Tuning a nanobody against an acyl carrier protein

The target is an acyl carrier protein from Bacillaceae: MNKNIKQKIDEILQEVFEIESVDESLLSRESNATWDSLKHLEIIMAIEEEFDIRFSAIEVTEVMNASDLYKIVEKKLYM

The starting binder is a nanobody of 123 residues: QVQLVESGGGLVQAGGSLRLSCAASESLSSIKVMGWFRQAPGPEREFVATIYLKLGIIYYRNSVKGRFTISRDNAKNTVYLQMNNMKPEDTAVYYCAAKFTNDGVQPENYAYWGQGTQVTVSS

In silico complex, binder last:
């Protein structure tokens, strides 16, 4: 995984959730009630702006955790 | 419109080095992605190296990783491809390309292309 991609995404997540650090194993929709529909869209829009990319509707629904964000962004920039 | 001019191609012996340059007619700050592609007889253009100029993200084709290095000089609006430990299979026409979107490394996503420069690696 590209470290610059992870670092930029972690900074977004830290800002949105007002947390000091990102724990990939704990920061997910399943384990975090604060990751609601509004936060989800806020995260996606912030990432789209930072990387100047667009998530498809399918990709938006497939994101469940921080790791999914890293993978999708890497794929869109590489593929 | 962006114009791209490649230079630095030529004949090199196997194991040798060559440095390609791609001068852009506009500032690199206005371009989002630049990349190097190559085309040998028969197959389509293949991805070699890409730099996401604003993001600072770099990708290489696996077969050149560790041998080739993409870099830039913003003052000269130029992107470089340093090719070390060259092999006969690196023989191709090398193209510089540019685009204004962050949508992958595939050649069909690039809007602007240089004329190409021949690189020939003799054994």
């Amino acid at each position: 995984m590209n470290k610059n991609i992870k670092q930029k995404i972690d900074e977004i997540l830290q800002e949105v959730f007002e947390i000091e650090s990102v724990d990939e194993s704990l920061l997910s929709r399943e384990s975090n009630a604060t990751w609601d529909s509004l936060k989800h869209l806020e995260i996606i829009m912030a990432i789209e702006e930072e990387f100047d990319i667009r998530f498809s509707a399918i990709e938006v629904t497939e994101v469940m955790n921080a790791s999914d964000l890293y993978k999708i962004v890497e794929k869109k920039l590489y593929m | 419109q962006v114009q791209l001019v490649e230079s630095g191609g030529g004949l090199v012996q196997a194991g040798g080095s060559l440095r390609l340059s791609c001068a852009a007619s506009e500032s690199l700050s206005s371009i989002k992605v630049m990349g190097w592609f190559r085309q040998a007889p028969g197959p389509e253009r293949e991805f070699v190296a890409t730099i996401y100029l604003k993001l600072g993200i770099i990708y290489y084709r696996n077969s050149v990783k560790g041998r080739f290095t993409i870099s830039r000089d913003n003052a000269k609006n130029t992107v470089y491809l340093q090719m070390n430990n060259m092999k006969p299979e690196d023989t191709a026409v090398y193209y510089c390309a540019a685009k204004f979107t962050n949508d992958g490394v595939q050649p069909e996503n690039y809007a602007y292309w240089g004329q190409g420069t021949q690189v020939t690696v003799s054994s």

The site joins the target's first helix (Asn4, Ile5) to a patch around Phe51 and Asp52, and to the end of the chain, from Glu74 to Met79. The nanobody reaches it with its three binding loops, CDR1, CDR2 and CDR3. Numbering runs sequentially along each chain and follows no antibody scheme.

Every structure and every effect on binding here comes from a model's predictions, with nothing measured. Each variant is made from the current lead, the best design so far, and compared with it.

Problem: What happens if the binder's lysine 32 goes to arginine, phenylalanine 100 to valine and glycine 104 to lysine? Lys32 in CDR1 forms a salt bridge with target Asp52. In CDR3, Phe100 has no regular target contact, and Gly104 hydrogen bonds to target Lys76, backbone to backbone.

Solution: The variant ranks worse, and the model cannot place it reliably on the target. Arginine keeps the positive charge, but with three swaps at once, the cause cannot be assigned.

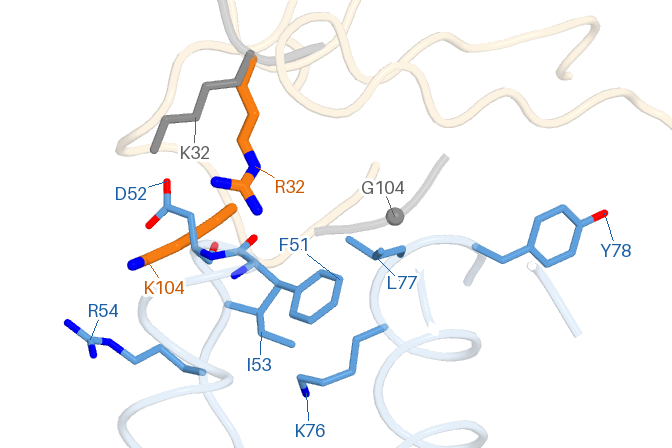
Lysine 32 to arginine and glycine 104 to lysine, overlaid on the lead's pose near target Asp52 and Lys76, with old side chains gray, new ones orange and target residues blue. In every panel, a dashed line is a polar contact in that particular model; the discussion ignores those that don't recur across predictions.

Problem: What about valine 105 to alanine in CDR3? The binder's valine rests against target Tyr78, and their backbones share a hydrogen bond.

Solution: Predicted affinity decreases, and no dependable binding geometry emerges. Alanine has the same backbone groups, so the loss suggests that valine's branched, nonpolar side chain helps seat the loop against the tyrosine.

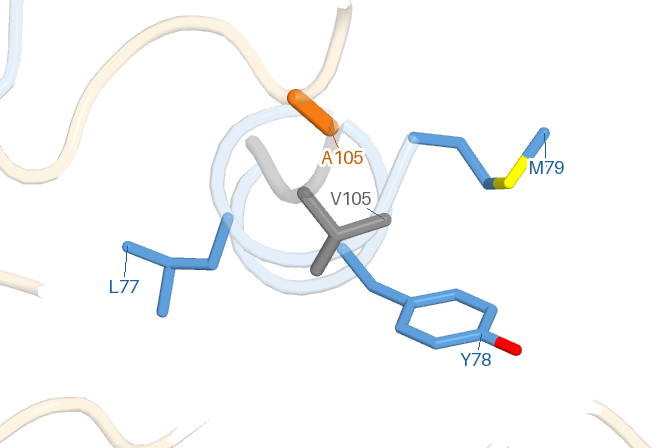
Valine 105 to alanine, beside target Leu77, Tyr78 and Met79.

Problem: How does the neighboring swap, glutamine 106 to lysine, fare? This binder glutamine only grazes target Tyr78 and Met79.

Solution: The swap is predicted to weaken binding, and the docking becomes uncertain. Lysine replaces a neutral amide with a positive charge, but such light contacts do not explain the result.

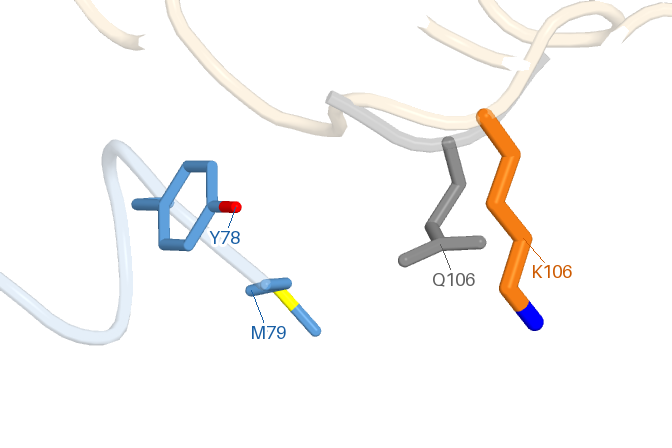
Glutamine 106 to lysine, near target Tyr78 and Met79.

Problem: What does glycine 104 to asparagine do alone? The binder's glycine meets target Lys76 through a backbone hydrogen bond.

Solution: It is predicted to be damaging, with no trustworthy model of the complex. Glycine fits tight spaces and adopts backbone angles that most residues resist, and either property may matter where the two backbones meet.

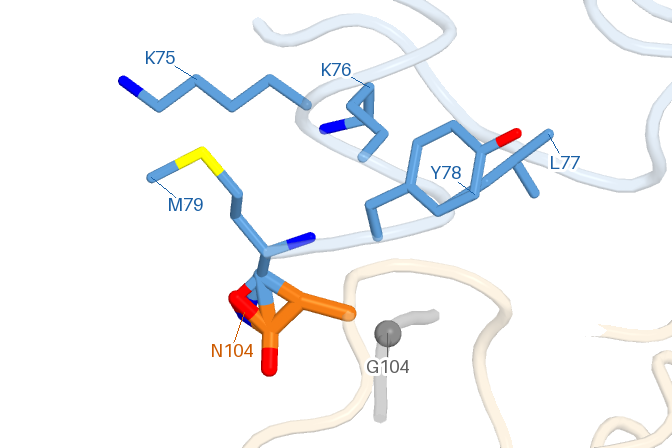
Glycine 104 to asparagine, alongside target Lys75 through Met79.

Problem: What follows from combining isoleucine 57 to tryptophan, tyrosine 59 to lysine and glycine 104 to serine? In the binder's CDR2, Ile57 touches target Ile5, while Tyr59 lies against target Leu77 and Tyr78 and hydrogen bonds to Glu74. Gly104 holds the backbone link to target Lys76.

Solution: The combination ranks worse and has no well-defined placement. Extra bulk at 57, a charge replacing the ring at 59, or the loss of glycine could each contribute.

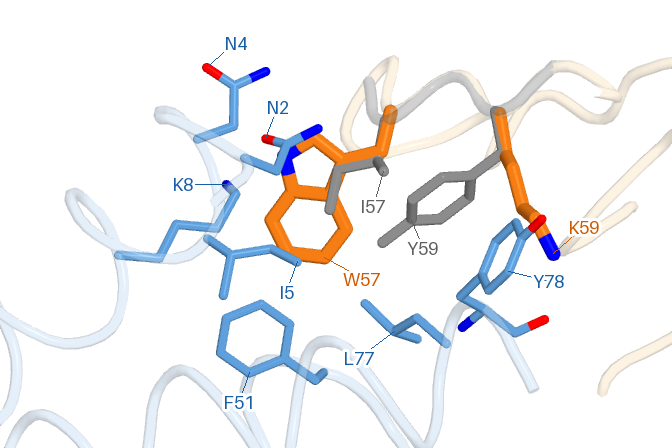
Isoleucine 57 to tryptophan and tyrosine 59 to lysine, overlaid on the lead's pose near target Ile5, Leu77 and Tyr78.

Problem: What if the only change is tyrosine 59 to phenylalanine? The binder's ring contacts target Leu77 and Tyr78, and the hydroxyl being removed is its likely link to target Glu74.

Solution: Predicted affinity increases greatly, and this becomes the current lead. Phe59 loses the hydrogen bond but nestles against Glu74, Leu77 and Tyr78. A hydroxyl must shed water to enter an interface, and here its bond may not repay that cost. The plain ring probably suits this largely nonpolar patch better.

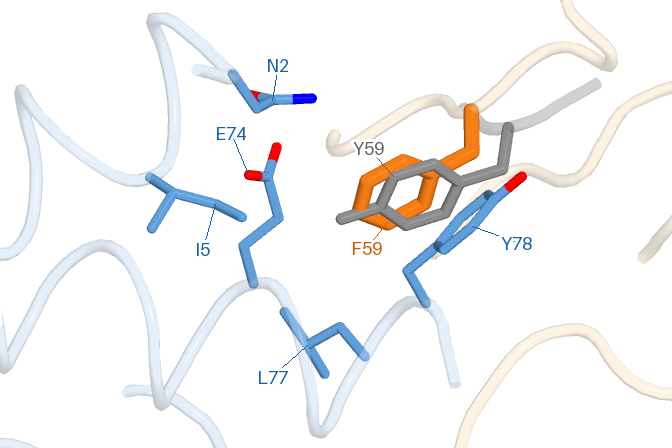
Tyrosine 59 to phenylalanine, among target Glu74, Leu77 and Tyr78.

Problem: With Phe59 in place, what does aspartate 103 to glutamate do? This binder aspartate in CDR3 makes only glancing contact with target Lys76 and Met79.

Solution: The variant ranks far worse. The longer Glu103 forms a salt bridge with target Lys76, touches Ile53 and hydrogen bonds to the backbone of Arg54. However, the binder's Val105 loses its backbone hydrogen bond to target Tyr78. The new contacts may pull CDR3 out of register, costing more than they bring.

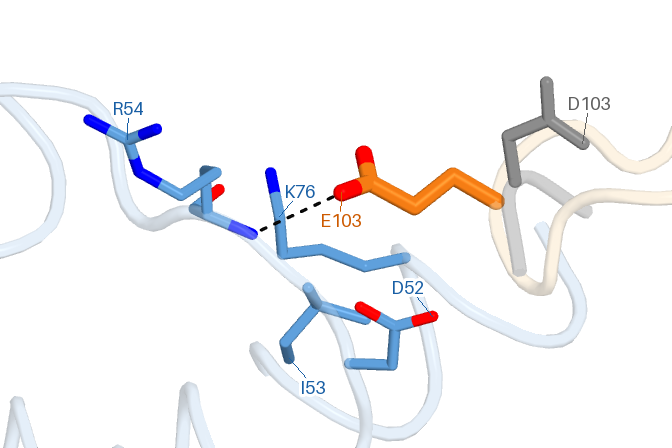
Aspartate 103 to glutamate, near target Ile53, Arg54 and Lys76.

Problem: How do isoleucine 57 to asparagine, phenylalanine 59 to tyrosine and glycine 104 to threonine work together? In the current lead, Ile57 touches target Phe51 as well as Ile5, Phe59 covers target Glu74, Leu77 and Tyr78, and Gly104 bonds to the target's Lys76 backbone.

Solution: They are predicted to weaken binding greatly, and the model settles on no clear arrangement. The variant restores the less favorable tyrosine, makes a nonpolar contact polar and adds a branched side chain at 104. Their separate shares are unknown.

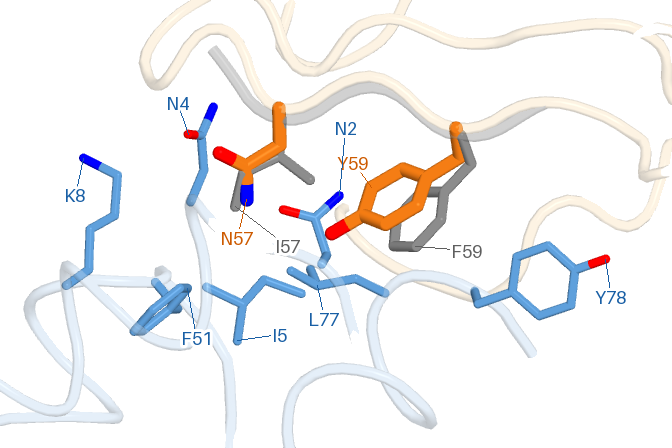
Isoleucine 57 to asparagine and phenylalanine 59 to tyrosine, overlaid on the lead's pose near target Ile5, Phe51, Leu77 and Tyr78.

Problem: What is the effect of tyrosine 52 to glycine in CDR2? The binder's tyrosine leans on target Leu77 and hydrogen bonds to its backbone.

Solution: Predicted affinity decreases sharply, leaving no reliable pose. Glycine offers neither the ring nor the hydroxyl, so it probably gives up both holds on Leu77, and it may also loosen the loop.

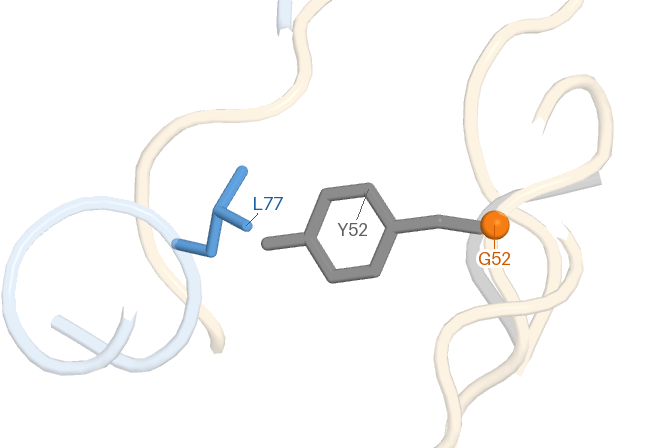
Tyrosine 52 to glycine, next to target Leu77.

Problem: How does isoleucine 57 to leucine compare? The binder's isoleucine sits against target Ile5 and Phe51.

Solution: This swap is predicted to be very damaging, and the binder's position becomes doubtful. The two residues are equal in size and similarly hydrophobic, but leucine branches one carbon farther from the backbone. Shape therefore seems to matter, for either the fit to the target or the conformation of CDR2.

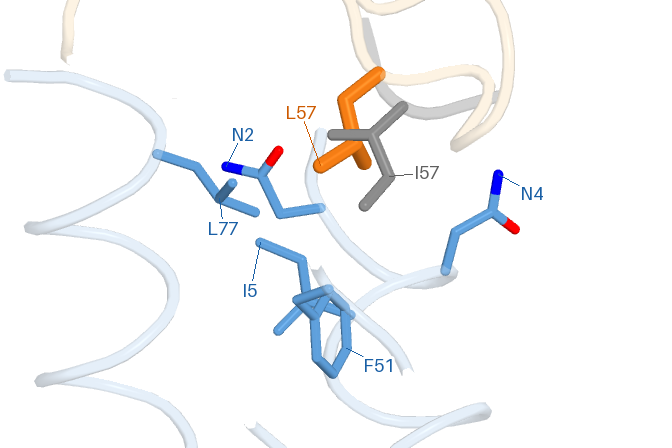
Isoleucine 57 to leucine, near target Ile5 and Phe51.

Problem: What comes of valine 105 to asparagine? The binder's valine still has both side-chain contact and a backbone hydrogen bond with target Tyr78.

Solution: It ranks worse. Asn105 stays against Tyr78, but the backbone bond is gone. A polar amide is probably a poorer partner for the ring and may shift the backbone out of line.

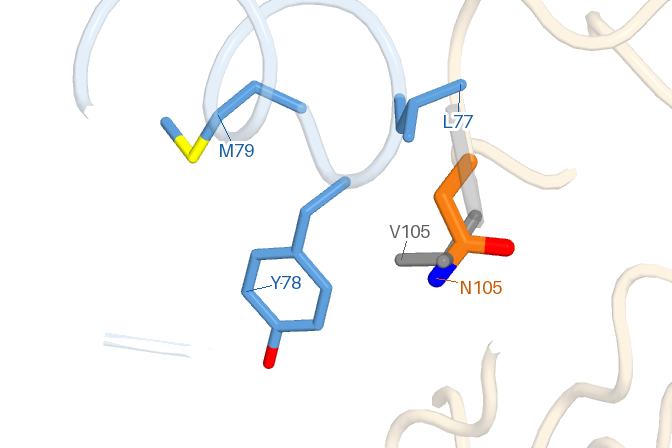
Valine 105 to asparagine, beside target Tyr78 and Met79.

Problem: And isoleucine 57 to phenylalanine? This puts an aromatic ring where the binder's isoleucine meets target Ile5 and Phe51.

Solution: Binding is predicted to weaken substantially, again without a convincing docked structure. The larger, flat side chain may not fit. Together with the leucine result, this suggests that hydrophobicity alone is not enough at 57.

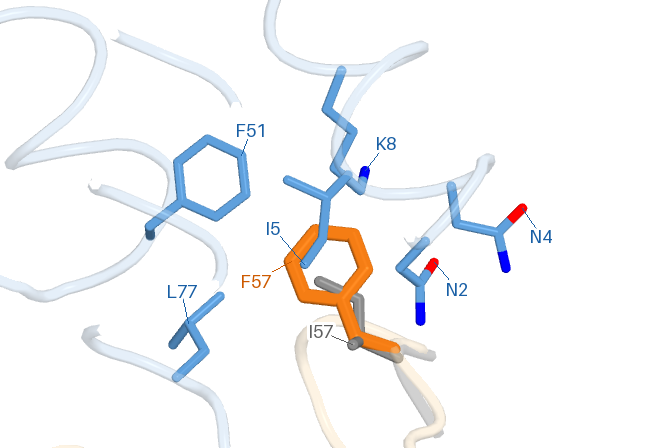
Isoleucine 57 to phenylalanine, near target Ile5, Lys8 and Phe51.

Problem: What does glycine 56 to aspartate change? This binder glycine in CDR2 uses its backbone to hydrogen bond to target Asn4.

Solution: The swap is predicted to be advantageous and joins Phe59 in the current lead. Asp56 keeps the same bond and adds no new contact, so the contacts leave the gain unexplained. It might steady the loop, or its negative charge might suit the lysines of the target's first helix.

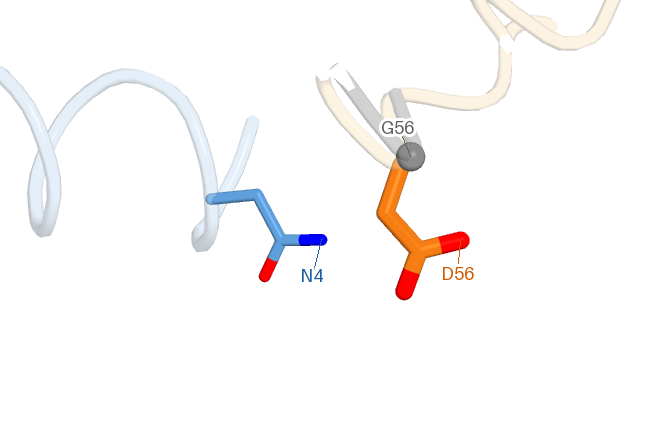
Glycine 56 to aspartate, next to target Asn4.

Problem: Where does valine 105 to serine lead? It puts a small, polar side chain at the binder position that rests on target Tyr78 and pairs with its backbone.

Solution: Predicted affinity decreases steeply. Ser105 touches both Tyr78 and Met79 and hydrogen bonds to their backbones, but the backbone-to-backbone pairing moves from Tyr78 to Met79. As with alanine and asparagine, valine's nonpolar shape is probably missed, and extra hydrogen bonds do not make up for it.

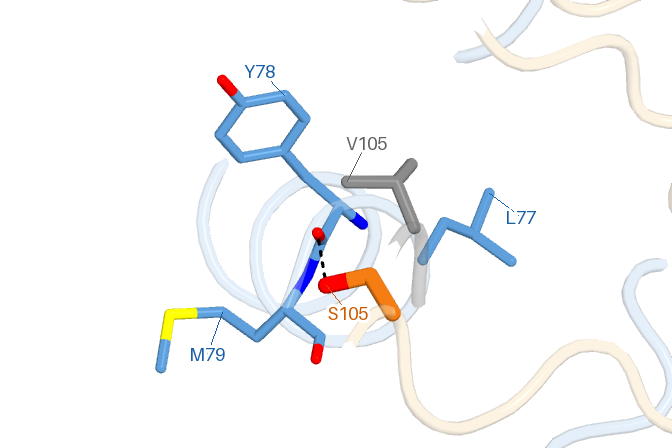
Valine 105 to serine, beside target Tyr78 and Met79.

Problem: What about valine 33 to alanine, lysine 54 to glutamine and alanine 111 to aspartate together? These binder residues lie in CDR1, CDR2 and CDR3 respectively, and none consistently touches the target.

Solution: The variant ranks better, and all three swaps enter the current lead. The new residues also make no lasting target contact, so any benefit is presumably indirect, perhaps through loop shape or a more negative overall charge. No single swap can be credited.

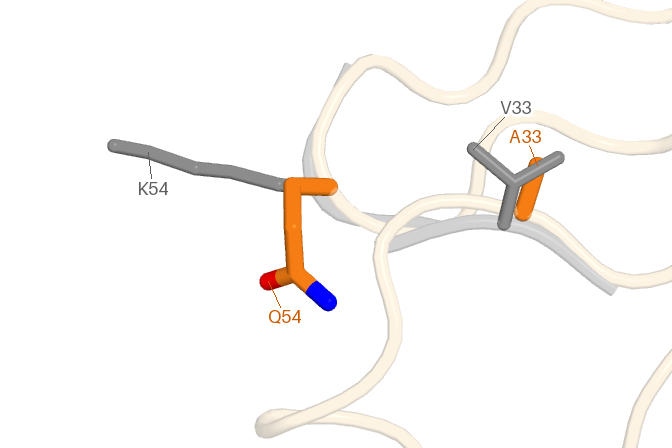
Valine 33 to alanine and lysine 54 to glutamine, with no target residue close enough to draw.

Problem: How does the binder respond to tyrosine 52 to phenylalanine, aspartate 56 to glutamate and isoleucine 57 to glutamate? Tyr52 contacts target Leu77 and bonds to its backbone, Asp56 bonds through its own backbone to target Asn4, and Ile57 touches target Ile5 and Phe51.

Solution: The set is predicted to be highly damaging, and its placement is unresolved. Removing the hydroxyl at 52 and putting a charge against nonpolar residues at 57 are both plausible causes, but none of the swaps is tested alone.

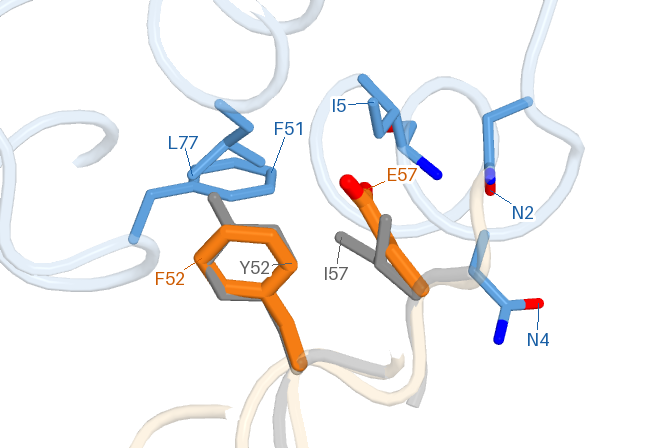
Tyrosine 52 to phenylalanine and isoleucine 57 to glutamate, overlaid on the lead's pose near target Ile5, Phe51 and Leu77.

The best design overall carries Ala33, Gln54, Asp56, Phe59 and Asp111. It ranks far better than the start, and its modelled interface is confident.

Its sequence is: QVQLVESGGGLVQAGGSLRLSCAASESLSSIKAMGWFRQAPGPEREFVATIYLQLDIIFYRNSVKGRFTISRDNAKNTVYLQMNNMKPEDTAVYYCAAKFTNDGVQPENYDYWGQGTQVTVSS

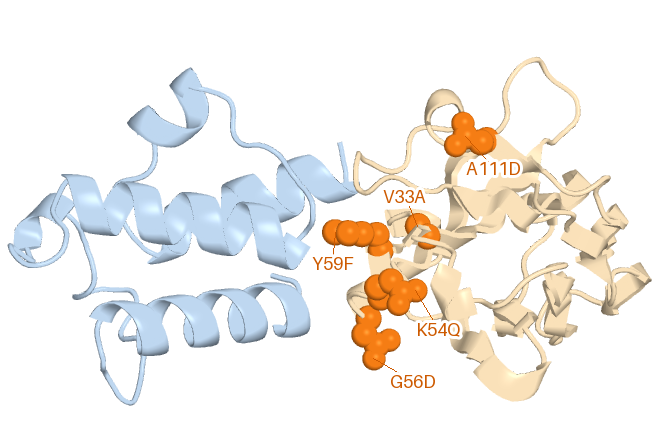
The final complex, with the target pale blue, the binder pale orange and the side chains that differ from the start as orange spheres.

The predictions favor a binder that covers the target's Ile5, Phe51, Leu77 and Tyr78 with closely fitted nonpolar groups. On CDR2, that means phenylalanine over tyrosine at 59, isoleucine at 57, and the ring of Tyr52, which also bonds to the Leu77 backbone. Aspartate is preferred to glycine at 56, beside target Asn4. The binder's Leu55 and framework Phe47 add nonpolar contact, and Lys32 pairs with target Asp52, though none of these is varied alone.

On CDR3, the predictions favor preserving the backbone pairing with target Lys76 and Tyr78, using glycine at 104 and valine at 105. Aspartate is preferred at 103 and glutamine at 106, which in the final model bonds to the target's Met79 backbone. They argue against reshaping 57, stripping the side chain from 52, adding one at 104, or making 105 smaller or polar. They also disfavor gaining salt bridges or hydrogen bonds at the expense of the existing backbone pairing.